Recognition of a Ubiquitin-Conjugating Enzyme by a Helical Minibinder

A protein surface that is partly greasy and partly charged sets a binder two tasks at once. It must cover the apolar patches with side chains of the right size, and it must answer the charges around them without burying a charge of its own. The target here, a ubiquitin-conjugating enzyme from Carpediemonas membranifera, presents such a surface. Enzymes of this family carry ubiquitin on a catalytic cysteine and help pass it to other proteins. The binder is a 75-residue minibinder that meets the enzyme with two helices. Everything below, structures and outcomes alike, comes from computation; no assay has tested any of it.

Target sequence: MGEDSQMHSRNETMSRIMRDLMKMHSDSPPGISAAPVSDDIMHWQAIILGPEDTPWENGIFELTVDFPDDYPHKPPRFKFVTNMYHPNIYVDGSICLDILQTNWSSVYDISAVLNSIRSLLTDPNPNSPANVEAARLFVTDKDAYEQQVFRCVQLSLA

Starting design: LEFLKQSLATNKEAETTLVKRLFEVRAEIKASGDPENTAELKEIQRQILEKLKSLRMENGQLEAAIREVERALRQ

The predicted pose of the binder on its target:
Amino acid sequence: MGEDSQMHSRNETMSRIMRDLMKMHSDSPPGISAAPVSDDIMHWQAIILGPEDTPWENGIFELTVDFPDDYPHKPPRFKFVTNMYHPNIYVDGSICLDILQTNWSSVYDISAVLNSIRSLLTDPNPNSPANVEAARLFVTDKDAYEQQVFRCVQLSLA
Amino acid sequence: LEFLKQSLATNKEAETTLVKRLFEVRAEIKASGDPENTAELKEIQRQILEKLKSLRMENGQLEAAIREVERALRQ
């Protein structure tokens, strides 16, 4: 009973991850790439390019994506490997974004989440500060904030 | 194993070259007063960034493969 139920849940999860992978291959959004890092499809790498005509331009930002055993009922864990300077990104690369937490829906796929993360780069949410200093500069000294973003972009290229 | 490590090293050399070109193109964009020339330079910039993205995705896969082979060889 429990083994059979767990087996069916894993088949659902694996099937959904494979559909997300096929969608990324056939219909990849601009500025985004994602794929399994190895034969284990539960662990992906992703890259987000900084949007043009923003302080993030030319940045190449790498993430890990770790799927839970009950995907898509729970969100994957997205974590930046690149050192980021952003109000909603923790120093360890964890992301404070509502669709990864309380507003997750199983209708979101990896493409939709990565698009939301890319949009978050240019549109921080001041009500969910993960990096208090970045959030403070974003509100009080936009020039100093953008200098820190520029340094982040340059380091992403190294 | 040696093939994987050589592939990674080749990609990193290509990345270094492309990053240098990226900065050169950016400097030319800042110096440009001609909108049509600026548009051409921005297309080159986009192509360089897409190539860098591709190389970094491949590097992640190569690094994972190297770790797996090295782990197996320690058995």

On the target, the strands supply Ala34, Ala35, Ile47, Leu49 and Ile60, an apolar strip with Ser33 and Gln45 beside it. Val37 lies in a loop at one side, and Leu157 near the end of the chain. Acidic residues, Glu52, Asp53, Glu57 and Glu62, are spread around this area, with the polar Asn58 among them.

In the starting model, the binder's second helix does most of the work. Its Met57 lies against target Ser33, Ala34, Ala35, Gln45 and Ile47, and its backbone hydrogen-bonds to Gln45. Leu49 and Leu52 cover Ile60, with Leu49 also touching Asn58. Lys53 reaches Ser33, Ile47 and Leu49, and Gln61 meets Val37. Lys42 pairs with Asp53 and Arg56 with Glu62, while Arg56 also hydrogen-bonds to the backbone of the target's last residues. From the first helix, Leu22 and Phe23 touch Leu157. This design is the first current lead, and each round is compared with the lead of the moment.

The first round edits three positions on the second helix, L49K + M57E + Q61E. From what the model says, this set likely diminishes binding, and by a wide margin, so the starting design remains the current lead. Leu49 had covered target Asn58 and Ile60, Met57 the strip from Ser33 to Ile47, and Gln61 Val37. With the edits in place the model finds no dependable placement for the binder. A likely reason is that charged side chains are poor partners for so apolar a surface, though the round cannot say which edit costs most.

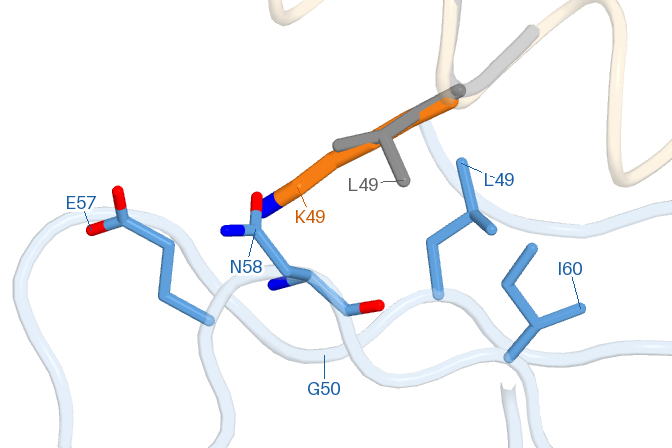
Close-up of L49K laid onto the earlier design's pose, with the old side chain in gray, the new one in orange and target residues Leu49, Gly50, Glu57, Asn58 and Ile60 in blue. Throughout, dashed lines are the polar contacts of just the one model drawn; a bond that most other predictions lack is treated as absent in the text.

The next round tries L22S + Q45S + Q61W. Given these edits, the model would expect binding that is diminished, and the lead is unchanged. Leu22, on the first helix, had touched target Asn58 and Leu157; Ser22 holds neither. Ser45 gains a hydrogen bond to Asn58, where Gln45 had only been nearby. Trp61 sits close to Val37 and Gln45 without the firm contact Gln61 had with Val37. Arg26, Glu50 and Lys53 pick up new contacts, but Arg56 loses its hydrogen bond to the backbone of Ala158. The small, polar serine probably cannot replace leucine's apolar contact, although the three edits are not separated.

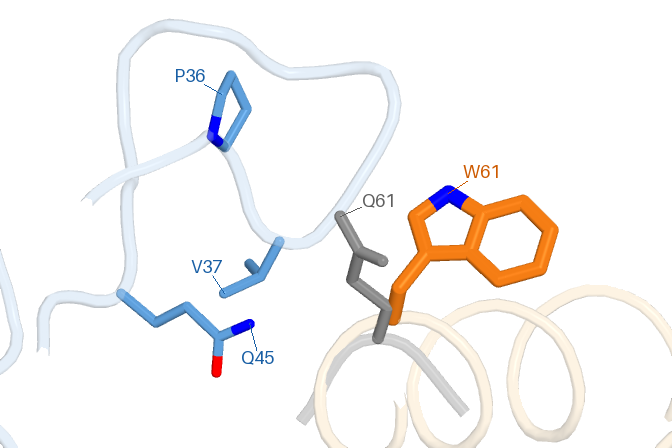
Close-up of Q61W, with target residues Pro36, Val37 and Gln45 drawn.

A single edit follows on the first helix, V19I. The variant binds the target about equally, probably, and it is not carried forward. Val19 lies at the edge of the interface, only just within reach of target Leu157, and Ile19 does the same. Elsewhere, binder Arg46 gains a salt bridge with Glu52, while Arg56 gives up its contact with Leu157 and its hydrogen bond to the backbone of Ala158. These gains and losses may roughly cancel.

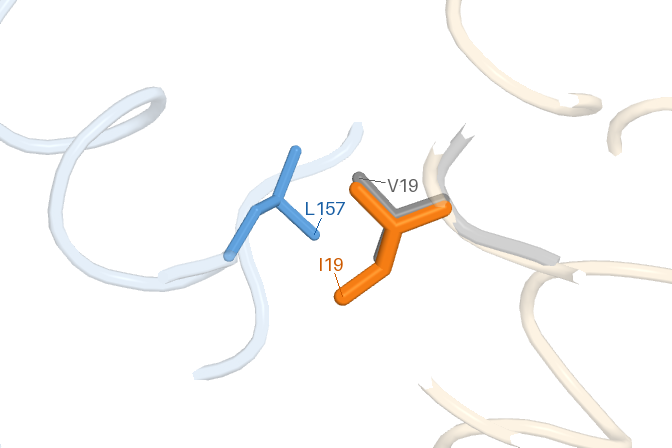
Close-up of V19I, with target residue Leu157 drawn.

The second helix is edited again with Q45E + L52M + A64M. When this trio was modeled, the complex with the target was strongly destabilized, by prediction, and the starting design stays in the lead. Gln45 had been near target Glu57 and Asn58, Leu52 had covered Ile60, and Ala64 had been close to Val37. None of these positions can be read in the variant, because its placement is unreliable. Glu45 would bring a negative charge close to Glu57, which may explain part of the loss; the two methionines remain apolar, but their share is unknown.

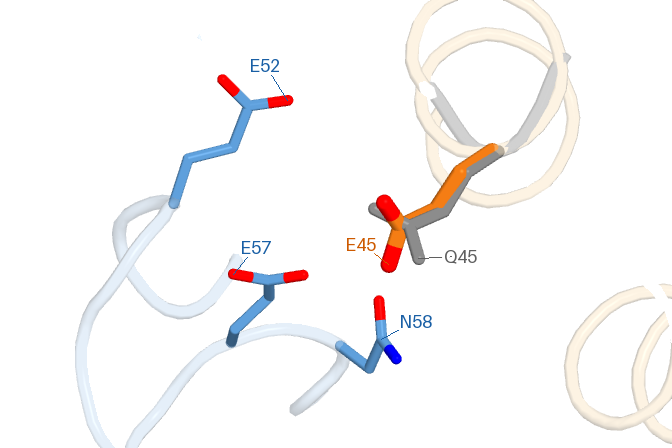
Close-up of Q45E laid onto the earlier design's pose, with target residues Glu52, Glu57 and Asn58 drawn.

L22I + E50I + Q61R comes next. Against the target, this form is predicted to perform on a par with the current lead, which is kept. The binder now sits differently. Ile22 leaves Asn58 and Leu157 and rests instead against target Ile47, Leu49 and Ile60, while Ile50 and Arg61 have no lasting contact. Because the whole pose has changed, the contacts do not show what each edit does in the original arrangement.

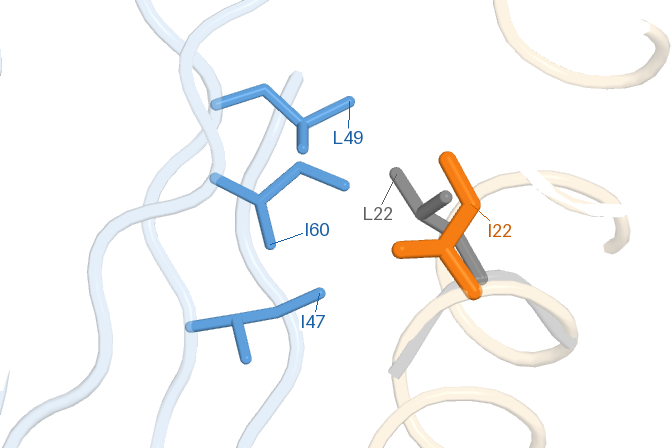
Close-up of L22I, with the old binder laid onto the new pose and target residues Ile47, Leu49 and Ile60 drawn.

Position 19 is edited once more, this time as V19A. Relative to the current lead, the edit makes the predicted interaction with the target stronger, and V19A becomes the new lead. Ala19, though smaller, still lies just within reach of target Leu157. Arg56 gains contact with Ile47 but loses its contact with Leu157 and its hydrogen bonds to the backbone of Leu157 and Ala158. On paper that is more lost than gained, so the contacts do not explain the improvement.

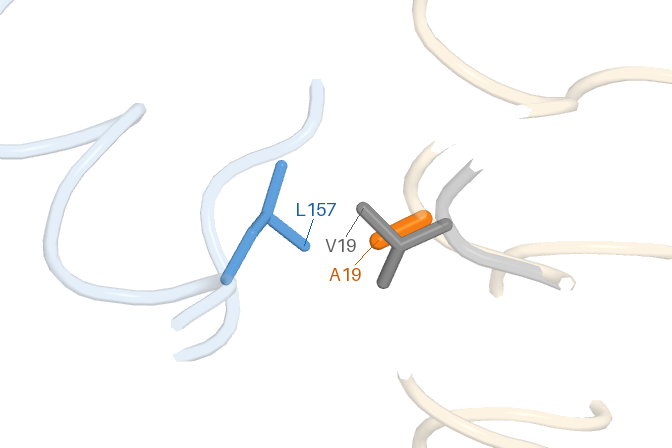
Close-up of V19A, with target residue Leu157 drawn.

On this new lead, the round is Q45R + M57I + A64V. From what the model says, the combination likely diminishes binding, and V19A remains the current lead. Gln45 had hydrogen-bonded to target Glu57 and Asn58; Arg45 forms salt bridges with Glu52 and Glu57 instead. Ile57 keeps only Ile47 of the five residues Met57 had touched, and the backbone hydrogen bond to Gln45 is gone. Val64 still meets Val37, as Ala64 did. The reduced contact at position 57 may outweigh the new charge pairs.

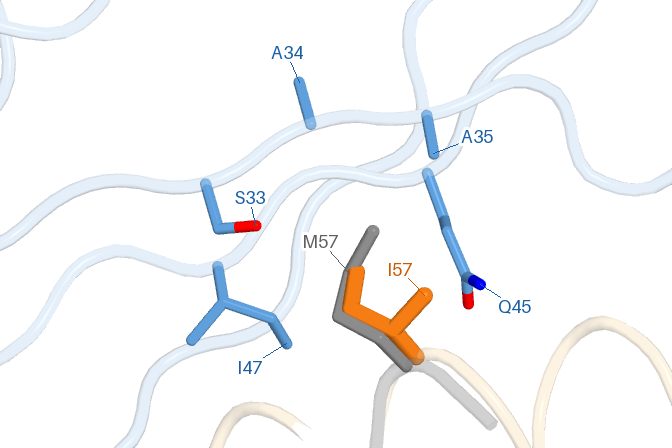
Close-up of M57I, with target residues Ser33, Ala34, Ala35, Gln45 and Ile47 drawn.

Two positively charged residues are replaced in R26M + K53A. Given this pair, the model would expect binding that is improved, and both edits join the lead. On the first helix, Arg26 had only been near target Asn58 and Phe150, whereas Met26 makes firm contact with Asn58. On the second, Lys53 had hydrogen-bonded to Ser33 and lain along Ile47 and Leu49; Ala53 touches only Ile47. Lys42 gains a salt bridge with Glu52, while Leu22 loses Asn58 and Ala64 loses Val37. A small side chain at position 53 may simply fit more easily, but the round does not divide the credit.

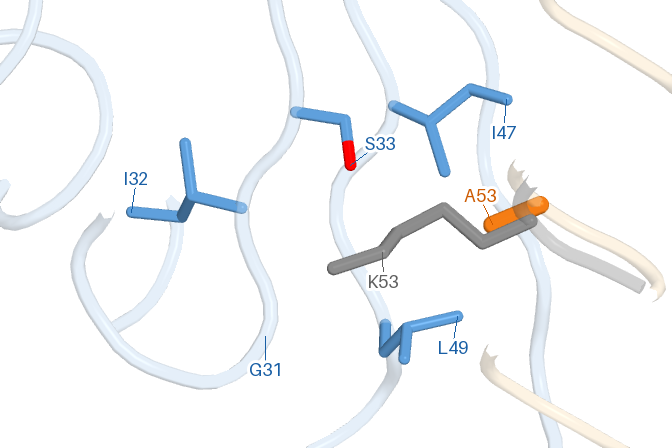
Close-up of K53A, with target residues Gly31, Ile32, Ser33, Ile47 and Leu49 drawn.

Position 53 is revisited in A53L + Q61S. The variant binds the target worse, probably, and the lead keeps Ala53 and Gln61. Leu53 touches more of the target than Ala53 did, adding Ser33 and Leu49 to Ile47, and Leu22 regains Asn58. Gln61, however, had hydrogen-bonded to the backbone of Pro36 and rested on Val37, while Ser61 is merely close to Val37 and Gln45. The shorter serine probably gives up more than the leucine adds, though a cost from the larger residue at 53 cannot be excluded.

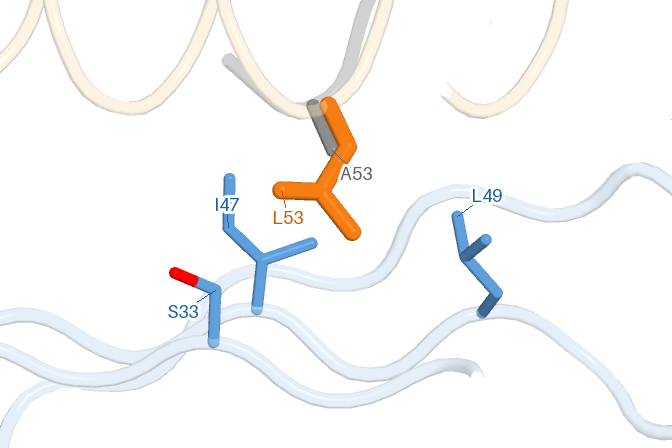
Close-up of A53L, with target residues Ser33, Ile47 and Leu49 drawn.

L22Y + F23L + A64D touches both helices. When these edits were modeled, the complex with the target was predicted to be greatly destabilized, and the lead stands. Leu22 and Phe23 had both rested on target Leu157, and Ala64 had been near Val37 and Ser38. The variant has no trustworthy pose in which to look for replacements. Asp64 would set a negative charge beside the apolar Val37, a plausible cost, but the edits on the first helix may matter just as much.

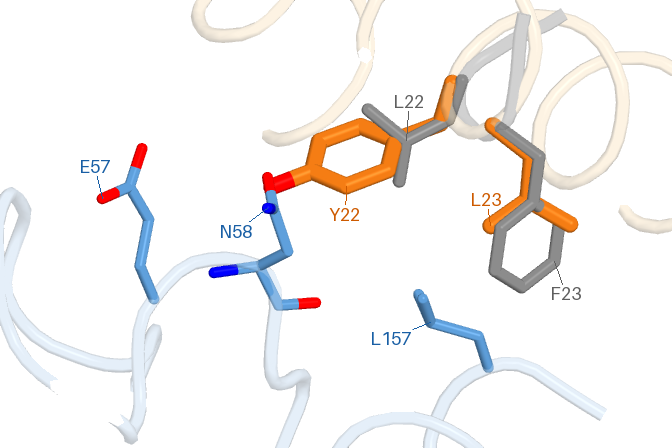
Close-up of L22Y and F23L laid onto the earlier design's pose, with target residues Glu57, Asn58 and Leu157 drawn.

The same region is edited differently in A19I + F23Y + A64V. Against the target, this form is predicted to perform better than the current lead, and it takes over that role with all three edits. Ile19 is no closer to target Leu157 than Ala19 was, and Tyr23 keeps the contact with Leu157 that Phe23 had. Val64 now makes firm contact with Val37, and Met57 adds Ala46 to its reach. The extra apolar surface at position 64 may help, but no single edit can be credited.

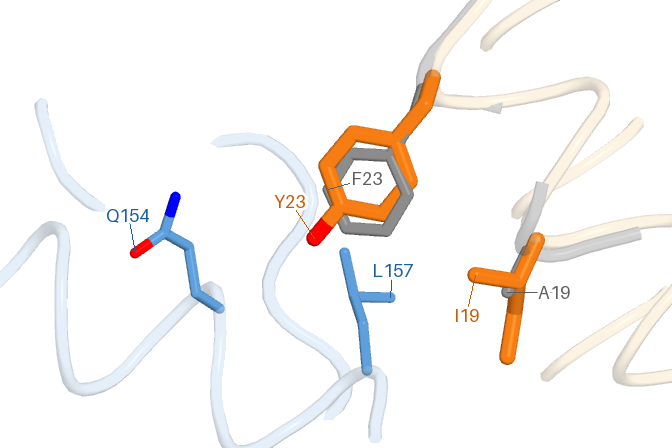
Close-up of F23Y and A19I, with target residues Gln154 and Leu157 drawn.

Two large aromatic residues are introduced by I19W + Q45Y. Relative to the current lead, the pair makes the predicted interaction with the target much weaker, and neither edit is kept. Ile19 had been a marginal neighbor of target Leu157, and Gln45 had hydrogen-bonded to Glu57 and Asn58. The model cannot place the new binder with confidence, so the fate of those bonds is unknown. Both replacements are much bulkier than the residues they displace, and one or both may not fit.

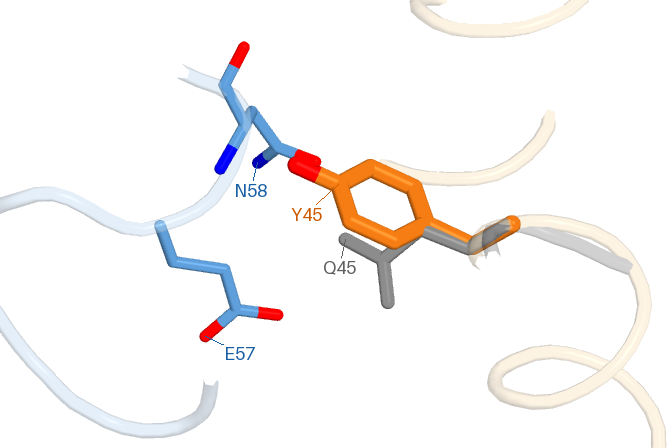
Close-up of Q45Y laid onto the earlier design's pose, with target residues Glu57 and Asn58 drawn.

L22Q + Y23K alters the first helix where it faces target Leu157. From what the model says, the pair likely diminishes binding, and the lead is retained. Leu22 and Tyr23 had both rested on Leu157. Gln22 is only loosely near Leu157 and Asn58, and Lys23 has no steady partner. Lys42 gains a salt bridge with Glu57, but Met26 loses Asn58, Gln45 loses its hydrogen bond to Glu57, and Met57 loses Ala46. Polar and charged side chains are probably weak substitutes for leucine and tyrosine against an apolar leucine.

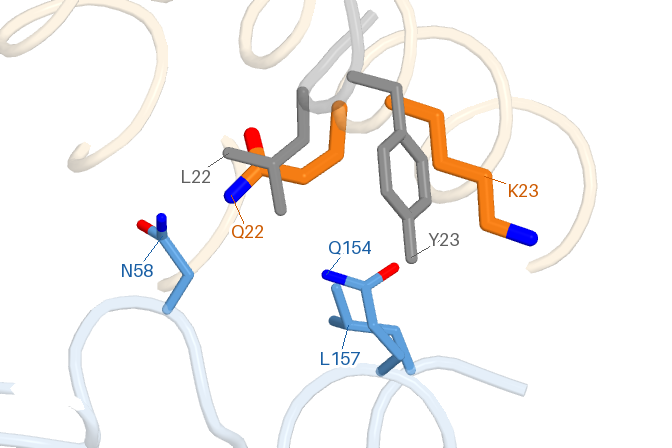
Close-up of L22Q and Y23K, with target residues Asn58, Gln154 and Leu157 drawn.

The next pair is I19T + M57I. Given these edits, the model would expect binding that is essentially unaltered, and the lead is not replaced. Thr19 stays at the margin of target Leu157. Ile57 keeps Ser33, Gln45, Ala46 and Ile47 but loses Ala34, Ala35 and the backbone hydrogen bond to Gln45. Arg56 gains Ile60 and loses its hydrogen bond to the backbone of Leu157. Isoleucine, still apolar, may preserve enough of methionine's contact here.

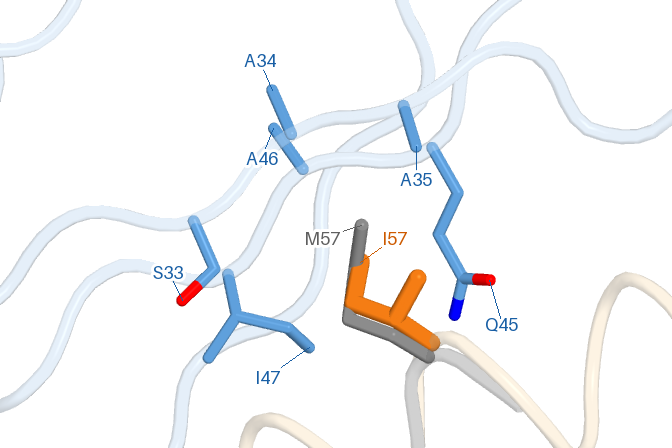
Close-up of M57I, with target residues Ser33, Ala34, Ala35, Gln45, Ala46 and Ile47 drawn.

M26L + L49Y + M57A edits three contact residues together. The variant binds the target much worse, probably, and the lead is unchanged. Met26 had touched target Asn58; binder Leu49 had covered the target's own Leu49, Asn58 and Ile60; Met57 had spanned the strip from Ser33 to Ile47. The binder shifts to another pose, in which none of the three new residues holds a lasting contact. Alanine is probably too small to replace Met57, but the other two edits may also have contributed.

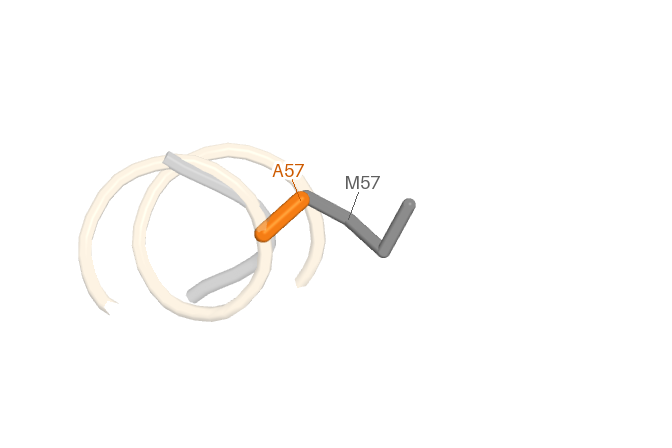
Close-up of M57A with the old binder laid onto the new pose, where no target residue is close enough to be drawn.

I19F + L22I + E50Q follows. When this set was modeled, the complex with the target was markedly destabilized, by prediction, and the lead holds. Ile19 had been at the fringe of target Leu157, Leu22 had rested on that residue, and Glu50 had been near the target's Leu49. The new pose is too uncertain to interpret. These are fairly mild replacements, and the contacts do not explain so large a loss.

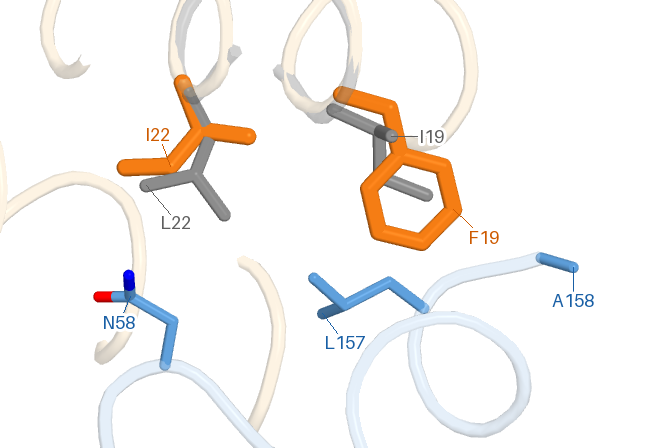
Close-up of I19F and L22I, with target residues Asn58, Leu157 and Ala158 drawn.

R56M + M57V + G60M edits the second helix near its center of contact. Against the target, this form is predicted to perform far worse than the current lead, which is therefore kept. Arg56 had paired with target Glu62 and hydrogen-bonded to the backbone of Ser156 and Leu157. Met57 had covered the apolar strip, and Gly60 had been close to Val37 and Gln45. No reliable pose survives. Methionine carries no charge to answer Glu62, a likely part of the loss, but the three edits remain entangled.

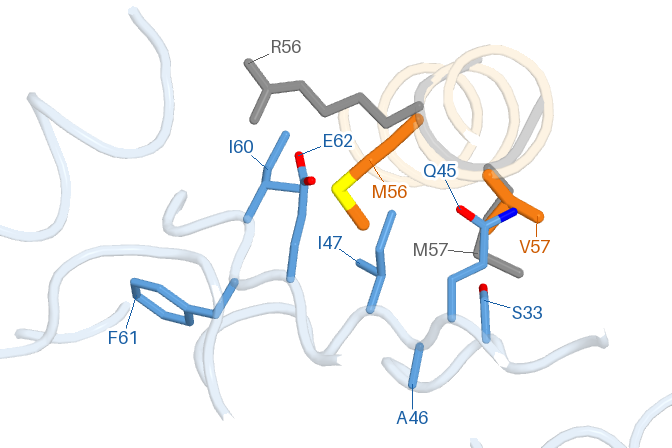
Close-up of R56M and M57V laid onto the earlier design's pose, with target residues Ser33, Gln45, Ala46, Ile47, Ile60, Phe61 and Glu62 drawn.

The overall best is thus the lead formed by A19I + F23Y + A64V. It differs from the starting design by V19I, F23Y, R26M, K53A and A64V, and it is predicted to bind far better than that design.

Final design: LEFLKQSLATNKEAETTLIKRLYEVMAEIKASGDPENTAELKEIQRQILEKLASLRMENGQLEVAIREVERALRQ

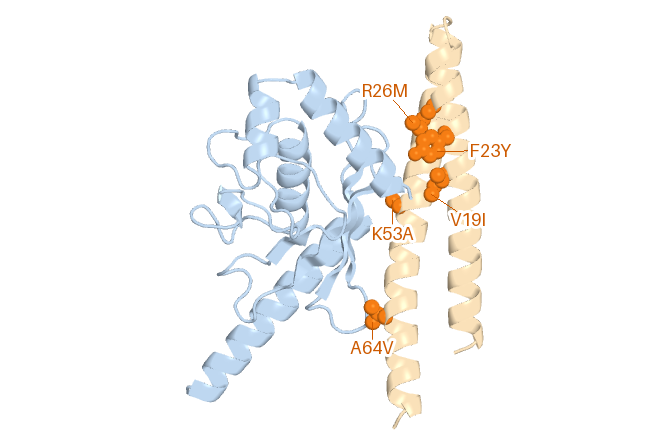
The whole final complex, with the target in pale blue, the binder in pale orange and the side chains that differ from the start as orange spheres.

What does this target want from a binder? The predictions favor an apolar core on the second helix. Met57 lies along the strip from Ser33 to Ile47, and Leu49 and Leu52 cover Ile60. At 57, isoleucine holds its own in one pairing but not in another set, while glutamate, alanine and valine appear only in sets that lose heavily. Position 53 seems to suit a small alanine, since lysine and leucine both appear in weaker designs. Val64 offers useful contact to Val37, though it also appears in a losing set.

On the first helix, the predictions favor leucine at 22 and an aromatic residue at 23, both facing Leu157. Serine or glutamine at 22, and leucine or lysine at 23, appear only in losing combinations. Met26 adds contact with Asn58. Position 19 accepts alanine, isoleucine or threonine, but the sets that bring in phenylalanine or tryptophan fail.

Around this core, polar residues work best where they have a partner. Lys42 answers Glu52 and Asp53, Arg56 answers Glu62, and Gln45 hydrogen-bonds to Glu57 and Asn58. Gln61 serves Val37 and the backbone of Pro36. Every replacement tried at 45 belongs to a losing set, even an arginine that forms salt bridges. One blemish remains, as binder Glu68 lies close to target Asp39, a pairing of like charges that no round tests.

The predictions therefore advise against placing charge on the apolar strip, shrinking the side chain at 57, or crowding the edges with bulky groups. Most edits were tried in company, so these are preferences for each position rather than proven rules.